Nanobody Substitutions at the Surface of Biotin Carboxyl Carrier Protein

The target was the biotin carboxyl carrier protein of acetyl-CoA carboxylase from Pseudomonadota, the component that carries biotin between the enzyme's active sites. The site considered here spanned strands and adjoining loops, with a mixture of nonpolar and charged side chains.

Target sequence: MLEVTAPFVGIFYRAPRPGAPPYIEVGSQVVEDTTIGIIEVMKLMNAVRAEARGTVVEILVADGAVVEYGQALVRISRGAQRG

Starting nanobody (VHH), 118 residues: QVQLQESGGGLVQAGGSLRLSCAASGSTSSIALMGWYRQAPGKEREFVAAISRGGSPLYADSVKGRFTISRDNAKNTVYLQMNSLKPEDTAVYYCAVLLSGYFGELYWGQGTQVTVSS

Folding the sequences together gives this model.
């Protein structure tokens, strides 16, 4: 089980704008460059990448919640062992 | 609404220091981040520093090591300690707050002038 953590402080959004589909859901398959969400710091929008292959098993923060450096955002089960 | 009151700007010689303050009032419970931008004449506004309610700071590369951001949560006040000032730091410094639950919304202060003479 891997956690994708916040690389810096900001507001975490699951989608690129209000009303848009989320980048990922529980059950989504991800690869290293898959965007899992964005962190806004004072109007600067920063994509957060999964940085691992696997299946999203849990989303740990609410859309629009403040996150701190190092806070876990998403849990990924590494499914590569099964192929 | 959130109201922002900035102070601490002024004229200082290169190598000197200034401390900026910005107090937030009004509907402050939703403030996620407080911070500072600056704008020199004829240039685009640029990010300087931000800090969360939990105390996690972020700095622009141009000020890292010289500026320190801090906040007093009880007073809803953010501070910017600016050391080793350079003429390039001359700008209007804007206090800014980002509210939680508001996508893309940033509230600005009126700005305070910082002038660094050589």
């Amino acid at each position: 089980m891997l956690e994708v953590t916040a690389p810096f402080v900001g507001i975490f959004y699951r989608a690129p704008r209000p009303g848009a589909p989320p980048y990922i859901e529980v059950g989504s398959q991800v690869v290293e460059d898959t965007t899992i969400g964005i962190i806004e710091v004072m109007k600067l929008m920063n994509a957060v990448r999964a940085e691992a292959r696997g299946t999203v098993v849990e989303i740990l923060v609410a859309d629009g919640a403040v996150v701190e450096y190092g806070q876990a955002l998403v849990r990924i089960s590494r499914g590569a062992q099964r192929g | 609404q959130v109201q922002l009151q900035e102070s601490g700007g002024g004229l200082v010689q290169a190598g000197g220091s200034l401390r900026l303050s910005c107090a937030a009032s009004g509907s402050t419970s939703s403030i996620a981040l407080m911070g500072w931008y600056r704008q020199a004449p004829g240039k685009e506004r640029e990010f300087v520093a931000a800090i969360s309610r939990g105390g996690s700071p972020l700095y622009a590369d141009s000020v890292k090591g010289r500026f320190t951001i801090s906040r007093d949560n009880a007073k809803n006040t953010v501070y910017l300690q600016m050391n080793s000032l350079k003429p390039e730091d001359t700008a209007v410094y804007y206090c800014a707050v980002l509210l939680s639950g508001y996508f893309g919304e940033l509230y600005w202060g009126q700005g305070t002038q910082v002038t660094v003479s050589s």

Residues are numbered sequentially along each chain, not by an antibody scheme. The target's site included Ile11, Tyr13, Glu40, Val41 and Leu44 in strands, and Phe8, Val9, Arg17, Pro18, Met42, Lys43, Asp63, Glu68 and Tyr69 in loops. All structures and binding effects described here were computed, and none was measured. Each round made substitutions in the running best, which at first was the starting nanobody.

1. Leu33Ala/Ser100Lys/Phe103Asp, spanning the binder's CDR1 and CDR3 loops, gave a poorer predicted binder. The substitutions removed two large nonpolar side chains and introduced two charges. Neither the starting design nor the variant could be placed reliably on the target, so contacts offered no explanation. The starting design remained the running best.

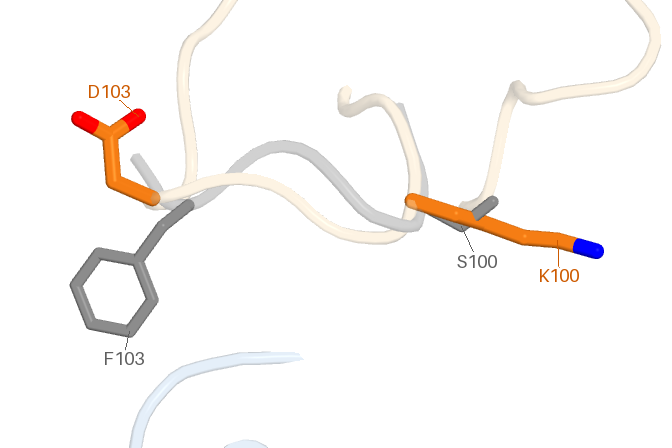
Phe103Asp and Ser100Lys, with old side chains in gray and new ones in orange; target residues, blue in these close-ups, are too distant to appear here. In every panel, a dashed line is a polar contact in that particular model; some don't hold up in repeat predictions, and the text doesn't count them.

2. Gly54Lys/Pro57Trp/Tyr102Lys, in CDR2 and CDR3, was computed to be favorable and became the running best. The nanobody now had a well-defined position on the target. Its Lys54 lay against target Glu68, a suitable neighbor for a positive side chain, while Trp57 only grazed target Val9 and Lys102 found no consistent partner. Because the three substitutions arrived together, none could be credited alone.

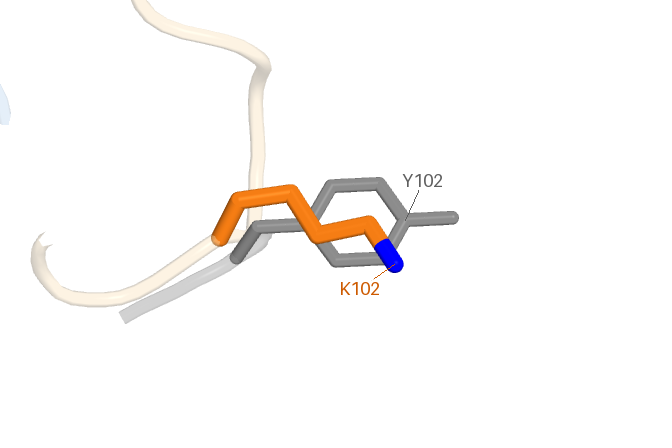
Tyr102Lys, with no target residue near enough to be drawn.

3. Val97His, in CDR3, made the nanobody a poorer predicted binder. The valine had made only marginal contact with target Met42, and with histidine the binding geometry became uncertain. A larger, more polar ring may have fitted badly at the base of the loop. The round 2 design was kept.

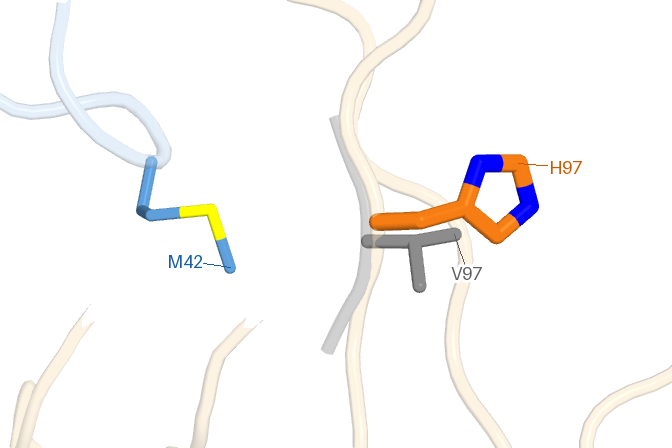
Val97His beside target Met42.

4. The CDR2 substitution Ser56Thr was computed to be unfavorable and was discarded. Serine had nestled against target Val9 and Glu68, forming hydrogen bonds to Glu68 and to the backbone of Tyr69. Threonine retained a hydroxyl group, yet no reliable complex emerged. Its extra methyl group may have crowded this closely fitted position or turned the hydroxyl away from its partners.

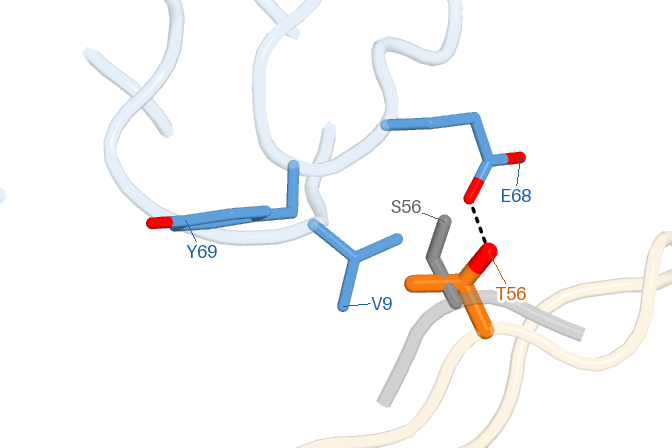
Ser56Thr with target Val9, Glu68 and Tyr69.

5. Leu58Ala, also in CDR2, produced a much poorer predicted binder. Leucine had covered target Phe8 and Val41, whereas the alanine variant had no settled orientation. A single methyl group was probably too short to bury these nonpolar side chains. Leu58 stayed in the running best.

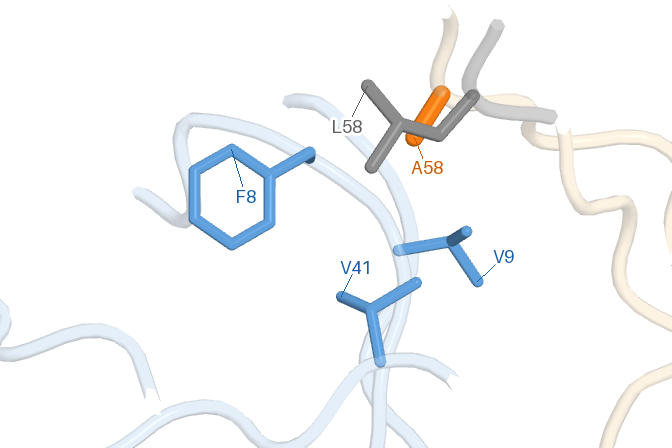
Leu58Ala with target Phe8, Val9 and Val41.

6. With Ala96Glu, at the start of CDR3, the design was a poorer predicted binder. Alanine had just brushed target Met42, and the glutamate variant could not be positioned with confidence. A long, charged side chain may have been hard to accommodate near the nonpolar methionine. The substitution was not kept.

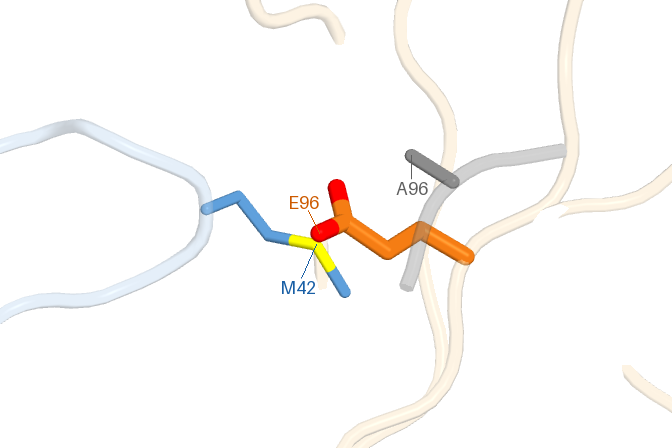
Ala96Glu near target Met42.

7. Gly35Ala/Leu58Ser/Lys102Arg, one substitution in each CDR, was computed to be strongly unfavorable and was dropped. In the running best, Gly35 lightly touched target Met42, Leu58 rested on target Phe8 and Val41, and Lys102 had no stable contact. The variant lacked a dependable binding geometry. Round 5 suggested that losing the leucine could account for much of the decline, although the other two substitutions may have contributed.

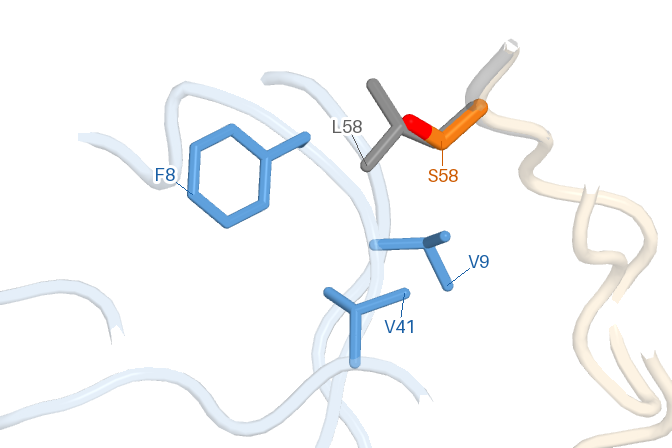
Leu58Ser with target Phe8, Val9 and Val41.

8. Glu105Leu, in CDR3, yielded a poorer predicted binder. Both the old and the new side chain made only glancing contact with target Glu40. Removing a negative charge near another might have been expected to help, and the contacts did not explain why it failed to. Glu105 was retained.

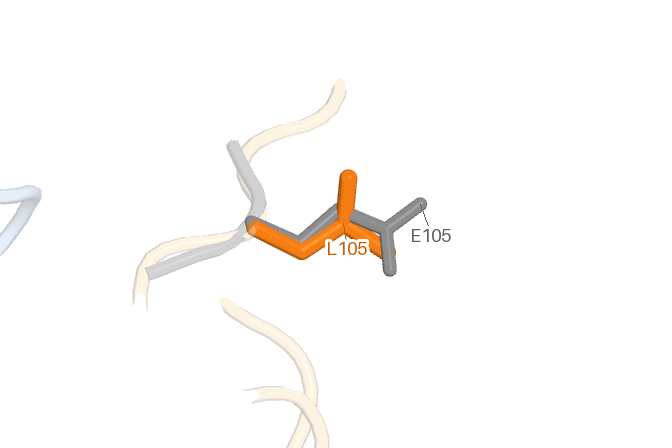
Glu105Leu, with no target residue close enough to be shown.

9. Phe103Gly, in CDR3, left the nanobody a much poorer predicted binder. The phenylalanine had lain across a broad patch formed by target Tyr13, Arg17, Pro18, Ile38 and Met45. Without it, the complex was no longer well defined. An aromatic ring suits such a surface of rings and aliphatic chains, whereas glycine offered nothing to bury and probably loosened the loop as well. The running best was unchanged.

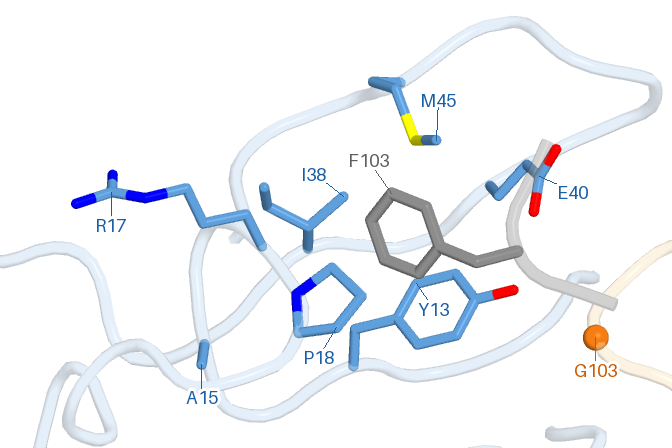
Phe103Gly with target Tyr13, Arg17, Pro18, Ile38 and Met45 among the residues drawn.

10. The CDR3 combination Gly101Ser/Phe103Ala/Leu106Phe was computed to be unfavorable and was set aside. Gly101 had no regular partner, but Phe103 had covered the patch around target Tyr13, and Leu106 had leaned on target Met42 and Lys43. The variant could not be reliably placed. Loss of the ring at position 103 was a plausible cause, given round 9, while the separate effects of the serine and of a bulkier residue at 106 remained unknown.

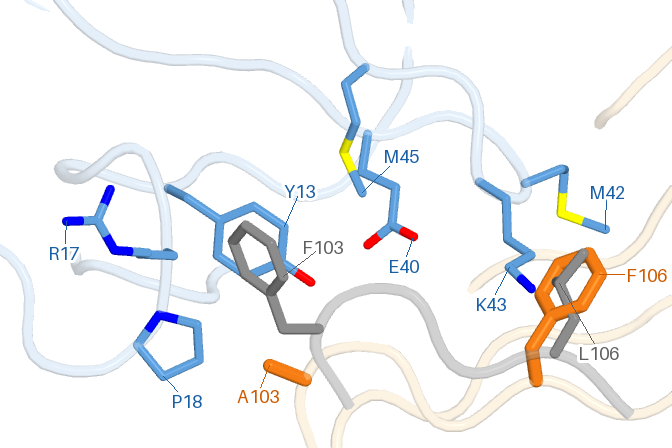
Phe103Ala and Leu106Phe with target residues including Tyr13, Arg17, Pro18, Met42 and Lys43.

11. Lys102Thr, in CDR3, resulted in a poorer predicted binder. The lysine had made no persistent contact with the target, yet exchanging it for a short, neutral, branched side chain left the binding mode uncertain. No lost contact accounted for this result. Lys102 was kept.

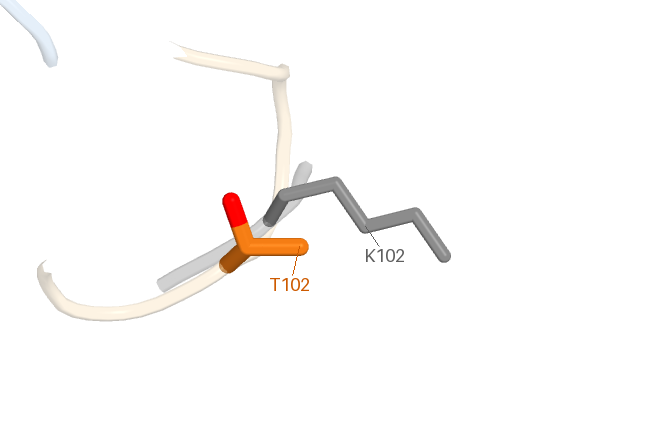
Lys102Thr, with no target residue within drawing distance.

12. Phe103Tyr, which added a hydroxyl group to the CDR3 ring, was computed to be unfavorable. Phenylalanine had fitted against target Tyr13, Arg17, Pro18 and their neighbors, but tyrosine gave no trustworthy arrangement. Aromatic character alone was apparently insufficient, perhaps because the hydroxyl lacked room or a hydrogen-bonding partner. The round 2 design remained the running best.

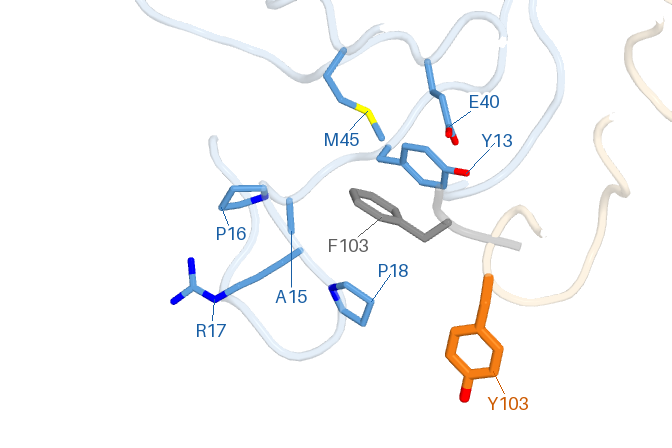
Phe103Tyr with target residues including Tyr13, Arg17, Pro18 and Met45.

13. Ser52Ala/Val97Glu/Gly104Pro, in CDR2 and CDR3, gave a much poorer predicted binder and was rejected. Ser52 had formed a hydrogen bond to target Glu68, Val97 had skimmed target Met42, and the backbone of Gly104 had formed a hydrogen bond to target Glu40. The variant had no clear placement, and each substitution was suspect. Alanine removed a hydroxyl, glutamate brought charge near a nonpolar residue, and proline both restricted the backbone and removed its amide hydrogen.

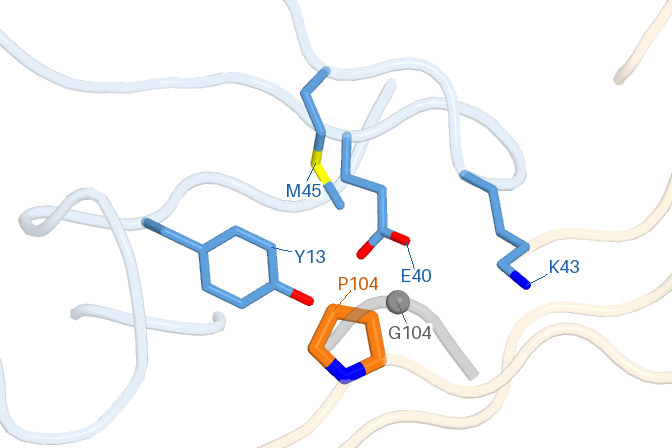
Gly104Pro with target Tyr13, Glu40, Lys43 and Met45.

14. Leu98Arg, in CDR3, gave a much better predicted binder and became the running best. Leucine had rested against target Ile11, Glu40 and Met42, placing a nonpolar group beside an acidic one. Arginine instead formed a salt bridge with Glu40 and a hydrogen bond to target Tyr13. Elsewhere in the loop, binder Lys102 now settled against target Tyr13 and Asp63, forming a salt bridge with the latter. There were apparent costs: the arginine lay near the like charge of target Lys43, binder Ala32 and Phe103 lost contact with target Ile11 and Met45, respectively, and the backbone bond from binder Gly104 to Glu40 disappeared. The new charge pairs probably outweighed these losses.

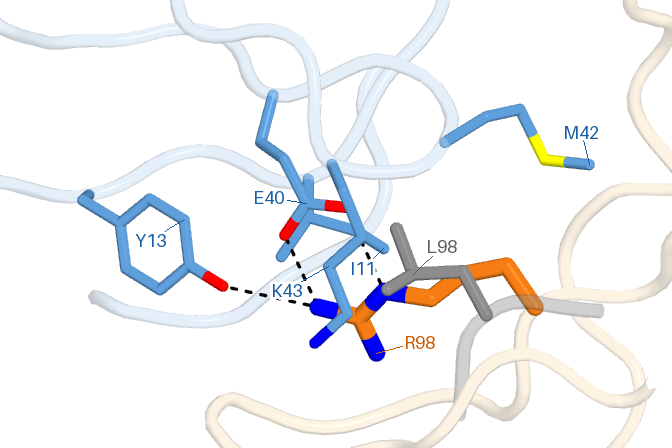
Leu98Arg with target Ile11, Tyr13, Glu40, Met42 and Lys43.

15. The CDR3 substitution Lys102Trp was computed to be unfavorable. Lysine had lain along target Tyr13, Asp63 and Gly64, pairing its charge with Asp63. Tryptophan still contacted Tyr13 and Asp63 and also reached target Pro18, but it could not form the salt bridge. The added nonpolar surface seemed an inadequate replacement, and the round 14 design was kept.

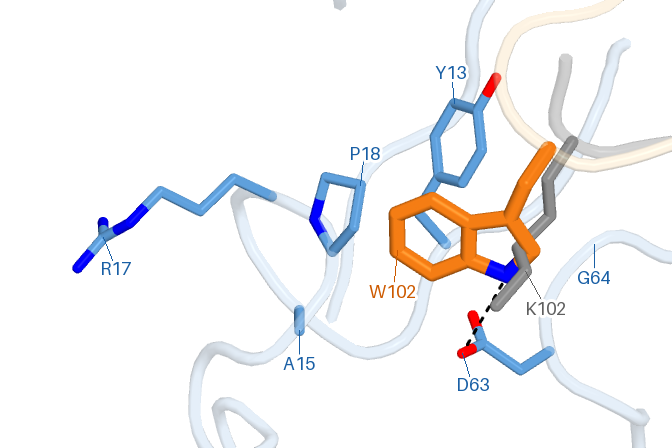
Lys102Trp with target residues including Tyr13, Pro18, Asp63 and Gly64.

16. Ser56Tyr/Ala96Ser/Gly101Asn, in CDR2 and CDR3, produced a much poorer predicted binder and was not carried forward. Tyr56 lay against target Glu68 and Tyr69 but lacked the serine's hydrogen bonds to them and its contact with target Val9, which binder Ser52 now touched. Position 96 still only brushed target Met42. Asn101 kept a faint contact with target Ile11, while the glycine's equally faint contacts with Tyr13 and Gly64 were lost. The missing hydrogen bonds at position 56 were the likeliest cause, in keeping with round 4, although this round did not isolate them.

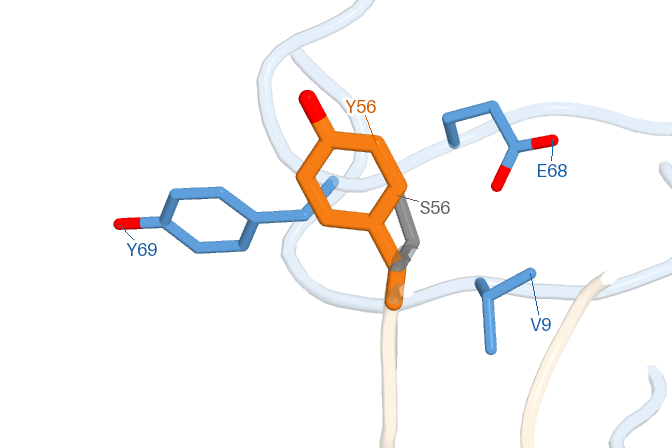
Ser56Tyr with target Val9, Glu68 and Tyr69.

17. Ala96Thr, at the base of CDR3, was computed to be favorable and entered the running best. Like alanine, threonine made only slight contact with target Met42. The differences lay around it: binder Arg98 gained packing against Met42, while the framework residue Tyr37 lost its own. Threonine may have acted indirectly by adjusting its neighbors, without the length and charge of the glutamate in round 6, but the contacts did not settle the matter.

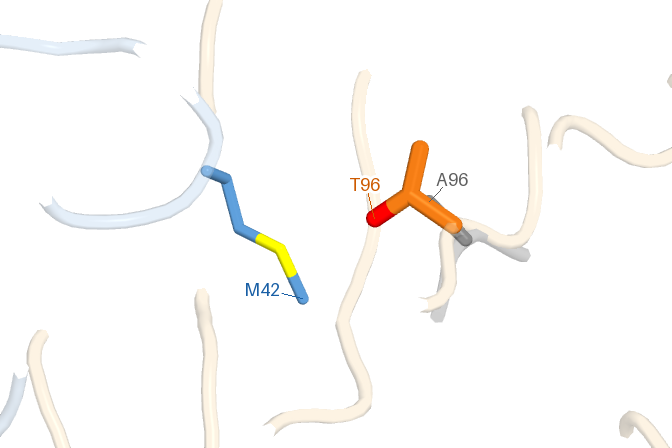
Ala96Thr near target Met42.

18. Leu33Trp/Arg98Leu/Phe103Val, in CDR1 and CDR3, was computed to be strongly unfavorable and was discarded. Leu33 had fitted against target Val9 and Met42. Arg98 had contacted target Ile11 and Met42 while bonding to Tyr13 and Glu40, and Phe103 had covered target Tyr13, Arg17 and Pro18. No reliable complex remained. Reversing the round 14 substitution and removing the ring at 103 were both likely liabilities, so little could be concluded about tryptophan at 33.

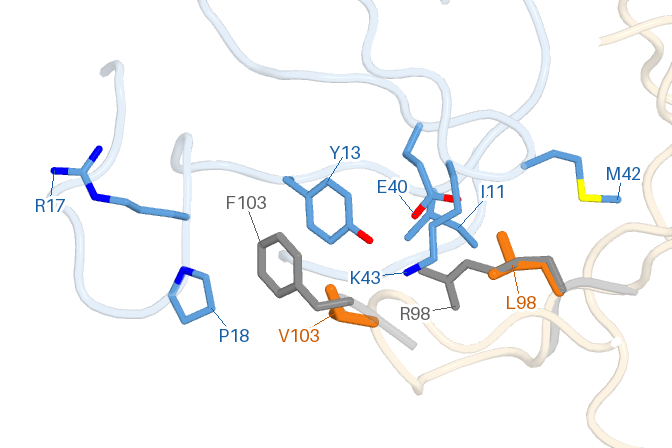
Phe103Val and Arg98Leu with target residues including Ile11, Tyr13, Arg17, Pro18, Glu40 and Met42.

The best design overall was that of round 17, carrying Gly54Lys/Pro57Trp/Ala96Thr/Leu98Arg/Tyr102Lys. It was a much better predicted binder than the starting nanobody, and its interface was modelled with confidence.

Final sequence: QVQLQESGGGLVQAGGSLRLSCAASGSTSSIALMGWYRQAPGKEREFVAAISRKGSWLYADSVKGRFTISRDNAKNTVYLQMNSLKPEDTAVYYCTVRLSGKFGELYWGQGTQVTVSS

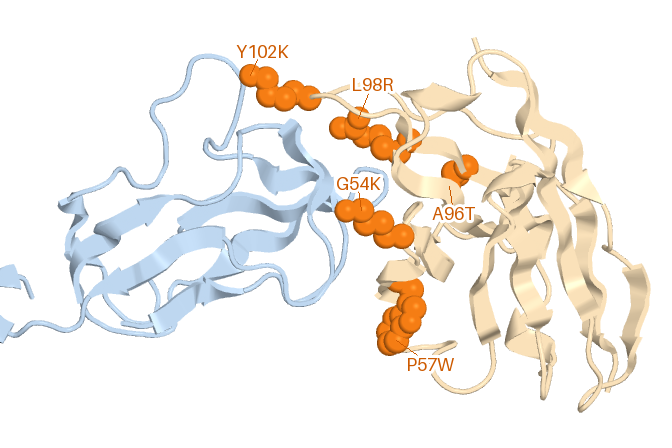
The whole final complex, with the target in pale blue, the binder in pale orange and side chains that differ from the start as orange spheres.

Taken together, the predictions favored a binder that surrounded target Met42 with nonpolar side chains and supplied partners for the acidic residues nearby. Binder Leu33, Phe47, Ala50 and Leu106 all lay against Met42, with Phe47 also reaching target Val41 and Leu44. Binder Tyr37 formed a hydrogen bond to the Met42 backbone, and the backbone of Gly104 formed one to target Lys43. None of these positions was varied alone. The evidence was more direct for two flanking nonpolar contacts: leucine at 58 on target Phe8 and Val41, and phenylalanine at 103 on target Tyr13, Arg17 and Pro18.

For the acidic residues, the predictions favored arginine at 98 opposite target Glu40, lysine at 102 opposite Asp63, and a compact serine at 56 bonded to Glu68, alongside binder Ser52 and Lys54. Threonine was preferred at 96, and Val97 and Glu105 were worth retaining despite their slight contacts. The changes to avoid, according to the predictions, were shortening Leu58, removing or hydroxylating the ring of Phe103, enlarging Ser56, placing glutamate at 96, and giving up the positive charge at 98 or 102.